Q: The target is a MerR family transcriptional regulator from Gammaproteobacteria, possibly just one domain of it: MQTAKLDEIITGILEEDERFSLGDLCRACCLPAEQLLEMVDEGIIEPLDYQQTTTAWQFAGNSVVRVRTVIRLQQDLGINLAGAALAVELLDEIKVLRGSLRRGEHDH

The starting design is a 77-residue minibinder: SRAILALLVEVALELLSRGLTDADPERVIRALFREVGDDDDEDDEAEIRALAERIHAARSRGEPPSDIRRAIRRFLS

The two are predicted to dock like this:
């Protein structure tokens, strides 16, 4: 119901070039590091520089929203992580298309 | 909107056809719809239920996913 509105607000708060360590993500998402590392392996979230050690990794602020989406999908649908990753990728495409449609309709 | 709903149904069918979830179609569509951000349209609730019932019935009859997708596209067009 209000999930996408809340995520938009959270994204706005986090888009000011804030960066999160892996530990920061663990605390913000209430998840153990092992689960977040699995999400990195699946490509759900990406550190800004893979070449650093995991303790030095930093993530963009929108990573919190993506992690929360994956957790909600796993809880709601019982899907495994690979399935949640596919779902999030497809949902990202839909969100882009929605934004493009709204801008195009506004211009006409 | 019907265009966004049609895309969400495509995602739902992909997850269901690949066996990635055991949830019923209504639960899948609602979870996906919640993530896209349409929070003010109560009319979508009834349409989601109707679509989910159509998908469930078709799957119960053993219809292949391609036929189900075609039928849903006609329903939403």
């Amino acid at each position: 119901m209000q999930t996408a509105k809340l995520d938009e607000i959270i994204t706005g708060i986090l888009e000011e070039d804030e960066r999160f360590s892996l530990g920061d993500l663990c605390r913000a998402c209430c998840l153990p590091a092992e689960q977040l590392l699995e999400m990195v392996d699946e490509g759900i979230i990406e550190p800004l520089d893979y070449q650093q050690t995991t303790t030095a990794w930093q993530f963009a602020g929108n990573s919190v929203v993506r992690v929360r989406t994956v957790i909600r999908l796993q809880q709601d649908l019982g899907i495994n992580l690979a399935g949640a990753a596919l779902a999030v990728e497809l949902l990202d495409e839909i969100k882009v298309l929605r934004g493009s449609l709204r801008r195009g309709e506004h211009d006409h | 909107s019907r265009a966004i709903l049609a895309l969400l149904v495509e995602v739902a069918l992909e997850l269901l056809s690949r066996g990635l979830t055991d949830a019923d179609p209504e639960r899948v569509i609602r979870a996906l719809f919640r993530e896209v951000g349409d929070d003010d349209d109560e009319d979508d609730e009834a349409e989601i239920r109707a679509l989910a019932e159509r998908i469930h019935a078709a799957r119960s009859r053993g219809e292949p996913p391609s036929d189900i997708r075609r039928a849903i596209r006609r329903f939403l067009s």

How does it sit on the target?

A: All structures and binding effects here are computed, not measured. The binder's first helix lays I4, L7, L8, V11 and L15 along a greasy strip formed by target A87, L90 and I94. In the next loop, binder T21 hydrogen-bonds to the backbone of target L77. On the binder's second helix, V28 and A31 cover that leucine, R34 pairs with target D76, and E35 reaches target T69 and R72.

Q: Is V36A+E45D in the binder expected to be affinity-enhancing or affinity-reducing?

A: Expected to be neither, so the start remains the running best. In the second helix, alanine gives up valine's packing against target L91 and I94 but keeps the backbone hydrogen bond to target R98. Position 45, in the third helix, has no lasting target contact either way. Valine's packing appears dispensable.

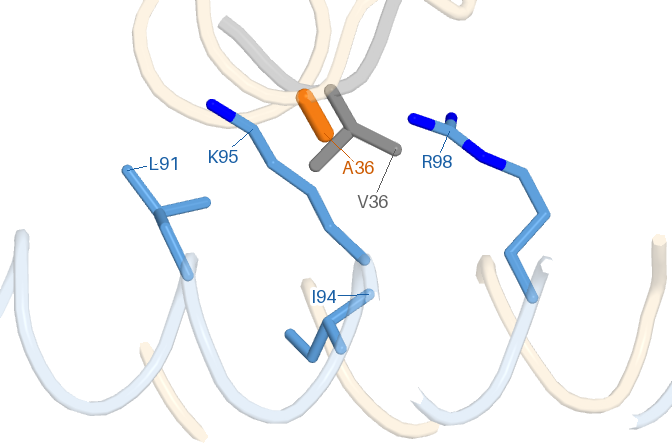
Binder V36A near target L91, I94, K95 and R98, with the old side chain gray, the new one orange and target residues blue. These views use one predicted model apiece and draw its polar contacts as dashes; the text counts only contacts that most of the models share.

Q: Label the R27Y+V36I variant as a predicted gain, loss or neutral for binding.

A: A predicted loss. In the second helix, binder R27 hydrogen-bonds to the backbone of target D76, whereas tyrosine only rests against target D76 and L77. Binder I36 adds contact with target K95. Extra packing may not repay the lost bond, though either swap could be responsible.

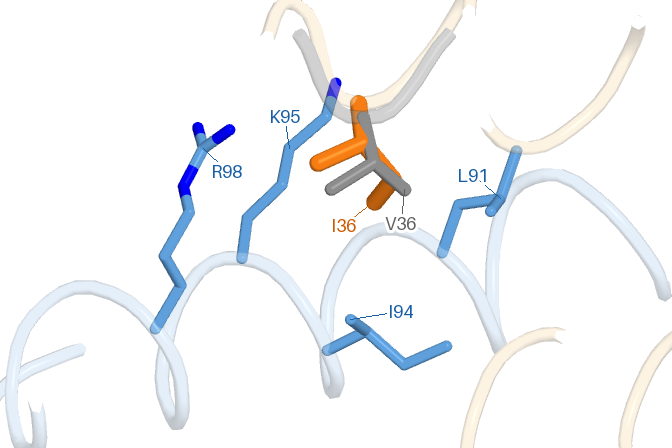
Binder V36I beside target L91, I94, K95 and R98.

Q: Tell me if A23E+R34W compromises binding.

A: Yes, predicted binding is compromised. Tryptophan loses arginine's salt bridge to target D76 and only grazes target R72. Binder E23, in the loop, still touches target L77, but binder R27 loses its hydrogen bond. As in the previous variant, a looser hold on target D76 is a plausible cause.

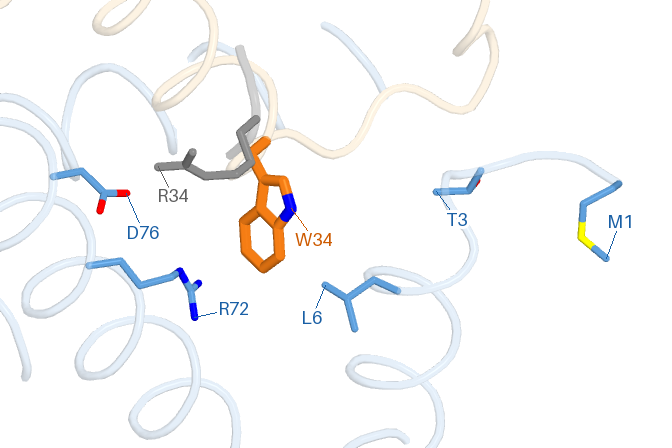
Binder R34W with target T3, R72 and D76.

Q: Gain, loss or no change from I4F+D39E?

A: A predicted gain, and this becomes the running best. Phenylalanine meets the same target residues as isoleucine, I94 and R98, with a broader face that may suit both a hydrocarbon and arginine's long side chain. Binder loop position 39 loses a faint contact with target Q2. Elsewhere, binder D41 gains a salt bridge to target R98 and binder E14 reaches target L90, while binder V11 replaces L8 and V36 against target I94. Neither swap can take sole credit.

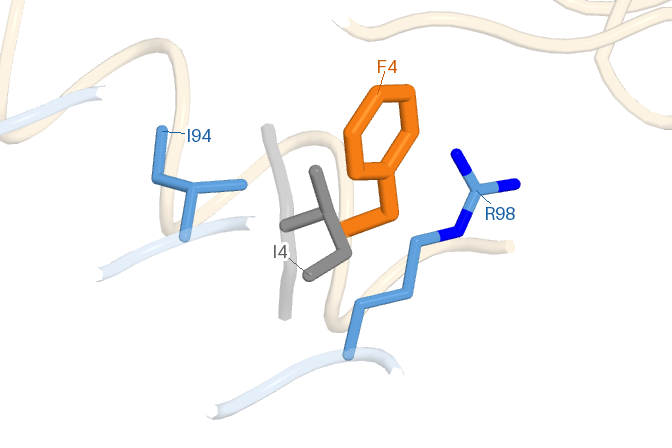
Binder I4F beside target I94 and R98.

Q: Before I put L15Q+T21D on the order sheet, does it hurt binding?

A: Yes, predicted binding suffers badly, and no reliable bound arrangement emerges. In the running best, binder L15 sits against target A87, and binder T21 bonds to the backbone of target L77. A polar amide on a greasy surface and a charge beside that backbone could each be costly.

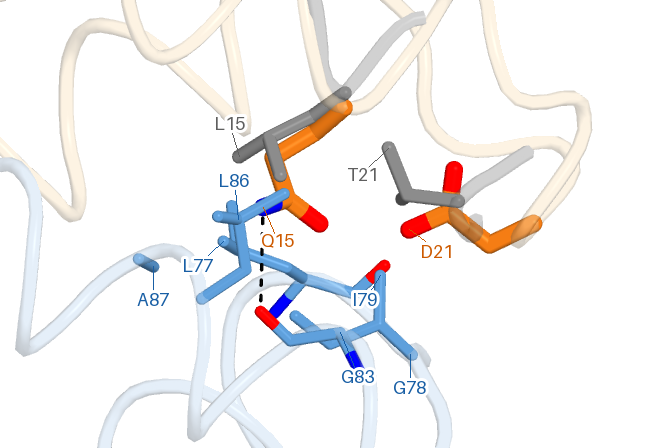
Binder L15Q+T21D with target L77, I79, G83, L86 and A87.

Q: What does F4L+E35K do to the binder's affinity?

A: It is predicted to lower it sharply, leaving the binder's placement uncertain. Binder E35 normally hydrogen-bonds to target T69, touches target L91 and forms a salt bridge with target R72. Lysine would put a positive charge near that arginine, a likely problem, although the ring at binder position 4 disappears too.

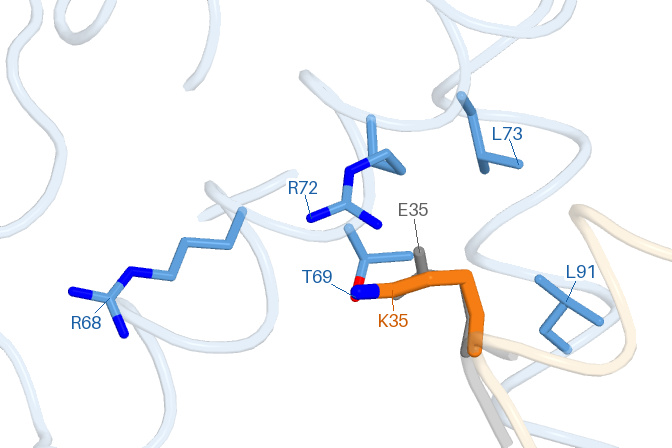
Binder E35K among target R68, T69, R72, L73 and L91.

Q: Is L8K+D41Q expected to enhance affinity or reduce it?

A: Expected to reduce it greatly. Neutral glutamine loses the salt bridge from binder loop residue D41 to target R98, and binder E14 leaves target L90. Position 8 only brushes target I94 as either residue. The lost charge pair may matter, but lysine could also unsettle the binder's own packing, which these contacts would not reveal.

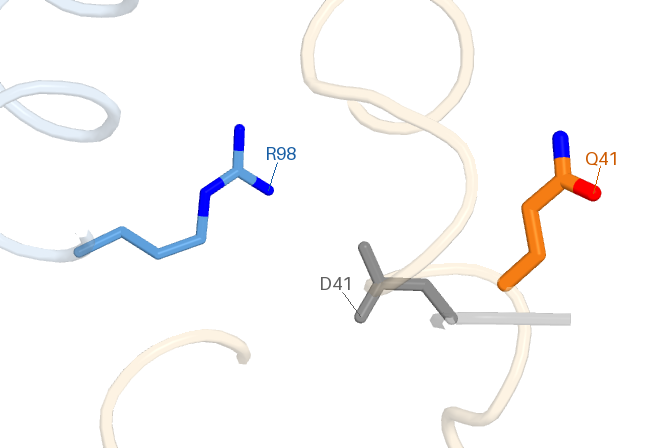
Binder D41Q with target R98.

Q: How would you label E35D+V36I: gain, loss or neutral?

A: A large predicted loss. Aspartate keeps the salt bridge to target R72 but, being one carbon shorter, loses the hydrogen bond to target T69 and the contact with target L91. Binder I36 adds packing against target I94. This suggests that position 35 needs reach as well as charge, though V36I also appears in an earlier losing variant and may share the blame.

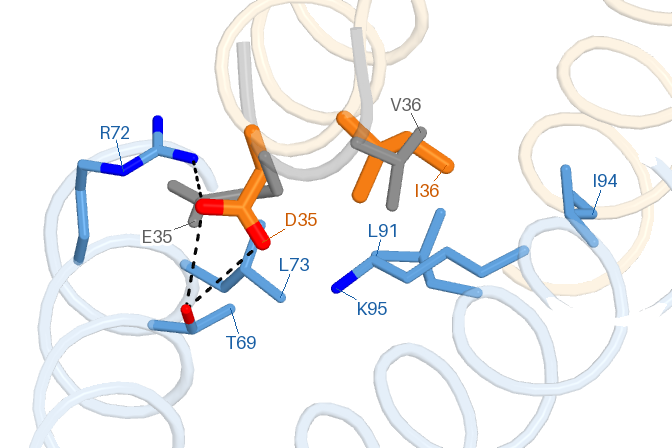
Binder E35D+V36I with target T69, R72, L91, I94 and K95.

Q: Tell me whether L15V+E35S compromises binding.

A: Yes, severely, in the prediction. Valine hardly reaches target A87, and serine only skims the site around target T69 and R72, without glutamate's hydrogen bond or salt bridge. Binder D38 and D41 also lose their pairings with target R102 and R98, respectively. Both new side chains seem too short for their sites.

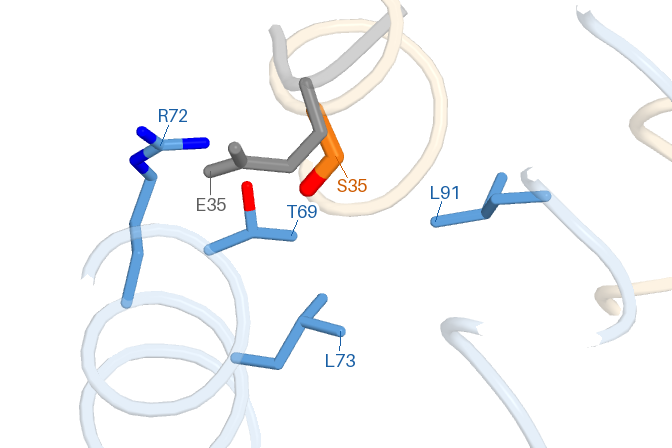
Binder E35S near target T69, R72, L73 and L91.

Q: Gain, loss or no change from E14F+D38Q?

A: A predicted loss. In the first helix, binder F14 lies against target L86 instead of L90, and binder R18 loses its own contact with target L86. In the loop, glutamine trades aspartate's salt bridges to target R98 and R102 for simple packing on R98. Removing an acid near those arginines probably costs something, but its effect is not isolated.

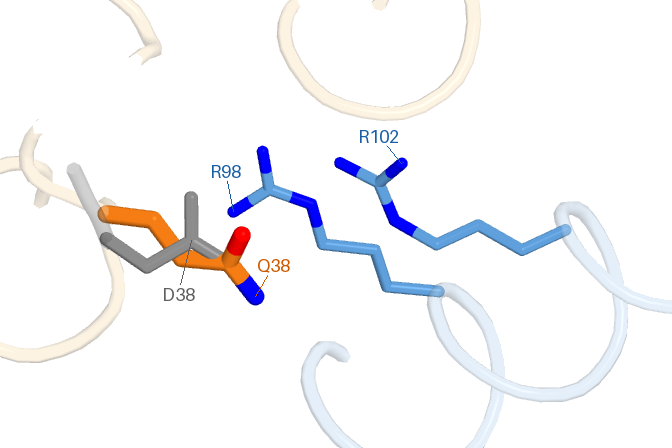
Binder D38Q with target R98 and R102.

Q: Before I order F4Y+E35W, does it hurt binding?

A: Yes, it is expected to hurt a great deal, and the complex cannot be modelled with confidence. Tyrosine adds only a hydroxyl to the ring facing target I94 and R98. Tryptophan puts a bulky, uncharged group where glutamate engages target T69 and R72, making it the likelier culprit.

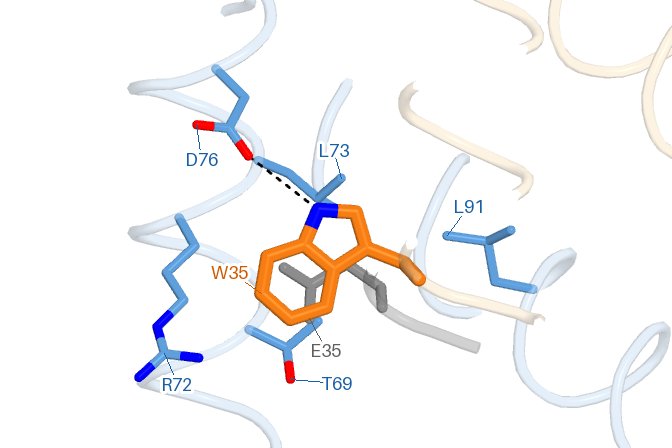
Binder E35W among target T69, R72, L73, D76 and L91.

Q: What does E14D+L15D do to affinity?

A: It lowers predicted affinity steeply, with no dependable pose from which to read new contacts. Binder E14 and L15 ordinarily lie against target L90 and A87. Aspartate shortens both side chains, and at position 15 it brings a charge to a nonpolar patch, where shedding water would presumably be expensive.

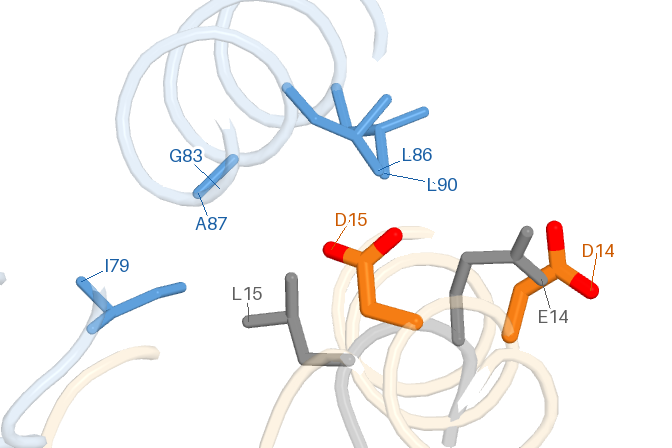
Binder E14D+L15D laid onto the earlier design's pose, with target I79, G83, L86, A87 and L90.

Q: Should V11A+V36A be affinity-enhancing or affinity-reducing?

A: Expected to be enhancing, so both swaps join I4F+D39E in the running best. Binder A11 keeps contact with target L90 but releases I94, while binder A36 only grazes its target neighbours. Binder L15 now spreads across target L86 and L90 as well as A87, although binder D38 loses its bridge to target R98. Smaller side chains may let the helices settle together more comfortably. The earlier neutral variant containing V36A points toward V11A, but its background and partner swap differ.

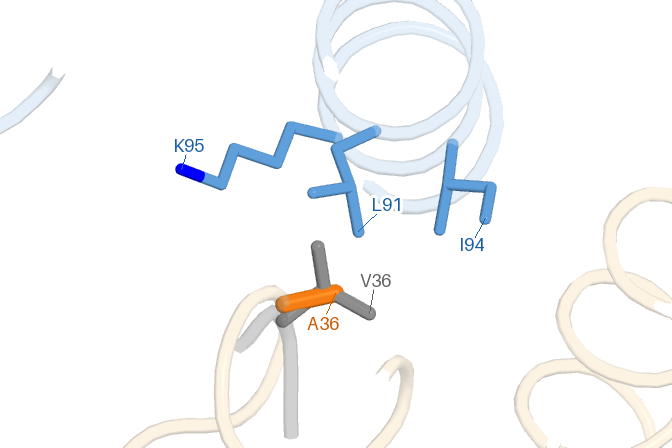
Binder V36A beside target L91, I94 and K95.

Q: Label L15H+E35R as gain, loss or neutral.

A: A large predicted loss, with no trustworthy placement of the binder. Histidine brings polarity to leucine's site on target L86, A87 and L90. Arginine reverses the charge facing target R72. Either could disrupt the interface, in keeping with the other swaps at these positions.

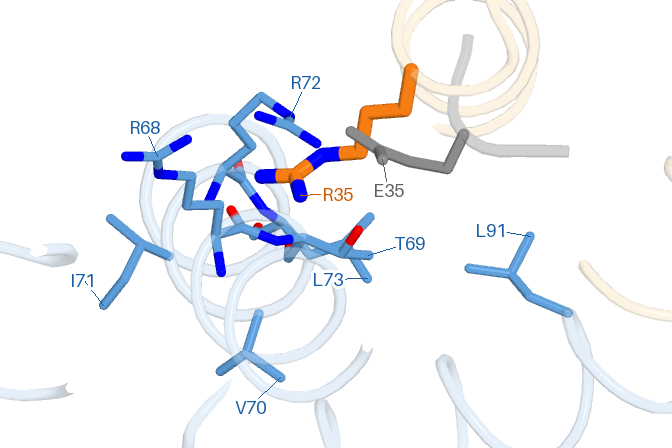
Binder E35R laid onto the earlier design's pose, with target R68, T69, R72, L73 and L91.

Q: Tell me if A23R+S77A compromises binding.

A: No, predicted binding is intact but about the same, so the running best stands. Binder R23 keeps the contact with target L77 and adds a hydrogen bond to the backbone of target D76. The binder's last residue, position 77, has no stable target contact in either form. An added bond need not help, perhaps because it merely replaces bonds to water.

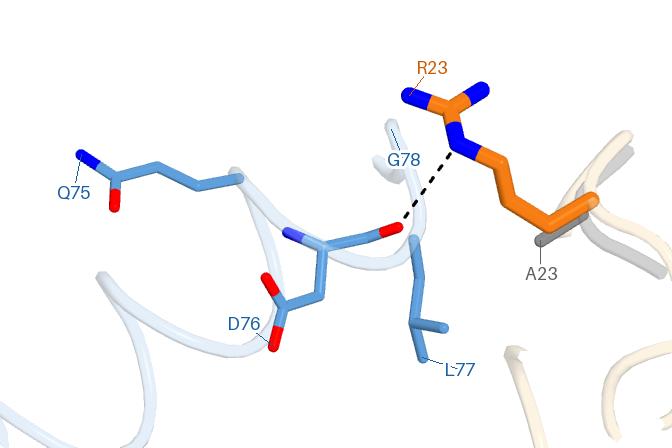
Binder A23R near target Q75, D76, L77 and G78.

Q: Gain, loss or no change from A3W+T21M?

A: A predicted loss. Methionine rests against target L77 and I79 but lacks the hydroxyl for threonine's hydrogen bond, and binder V28 slips off target L77. In the first helix, binder W3 merely brushes target L101, as alanine does, along with target E105. The lost bond looks the more likely cause.

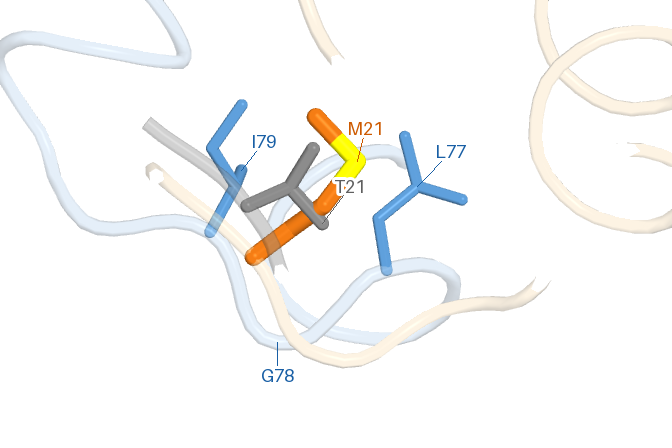
Binder T21M beside target L77, G78 and I79.

Q: Before E14G+L20R goes on the order sheet, does it hurt binding?

A: Yes, binding is predicted to suffer. Glycine loses the contact with target L90 and may loosen the binder's first helix. In the loop, arginine still sits against target G83, but brings a charge where leucine has none. Their contributions cannot be separated.

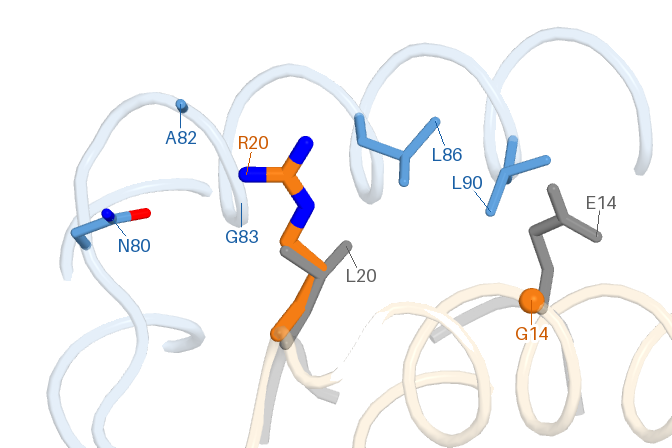
Binder E14G+L20R with target N80, A82, G83, L86 and L90.

Q: Which design comes out best overall?

A: The one carrying I4F+V11A+V36A+D39E, which has a confidently modelled interface and is predicted to bind better than the start: SRAFLALLVEAALELLSRGLTDADPERVIRALFREAGDEDDEDDEAEIRALAERIHAARSRGEPPSDIRRAIRRFLS

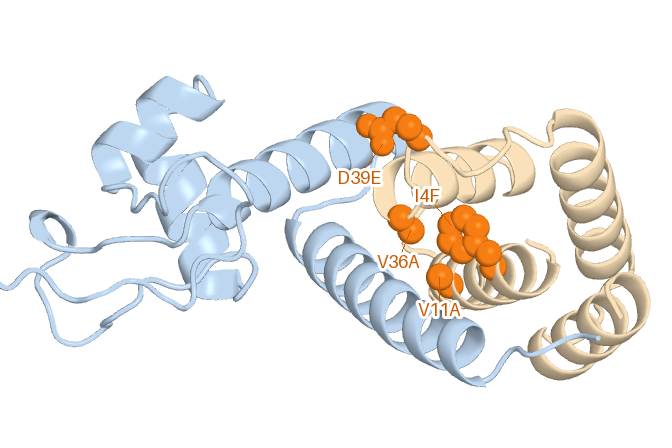
The whole final complex, with the target pale blue, the binder pale orange and side chains that differ from the start as orange spheres.

Q: What does this target want from a binder?

A: Since the swaps come in pairs, preferences at single positions are inferences. The predictions favor a nonpolar face against target L86, A87, L90 and I94, with leucine at binder position 15, phenylalanine at 4 and room for small alanines at 11 and 36.

Around that face, they favor well-placed polar groups: glutamate at binder 35 for target T69 and R72, threonine at binder 21 for the backbone of target L77, arginines at binder 27 and 34 for target D76, and acids at binder 38 and 41 near target R98 and R102.

They disfavor shortening, enlarging or reversing the charge of binder E35, making binder L15 smaller or polar, neutralizing those loop acids, and trading a hydrogen bond or salt bridge for bulk alone.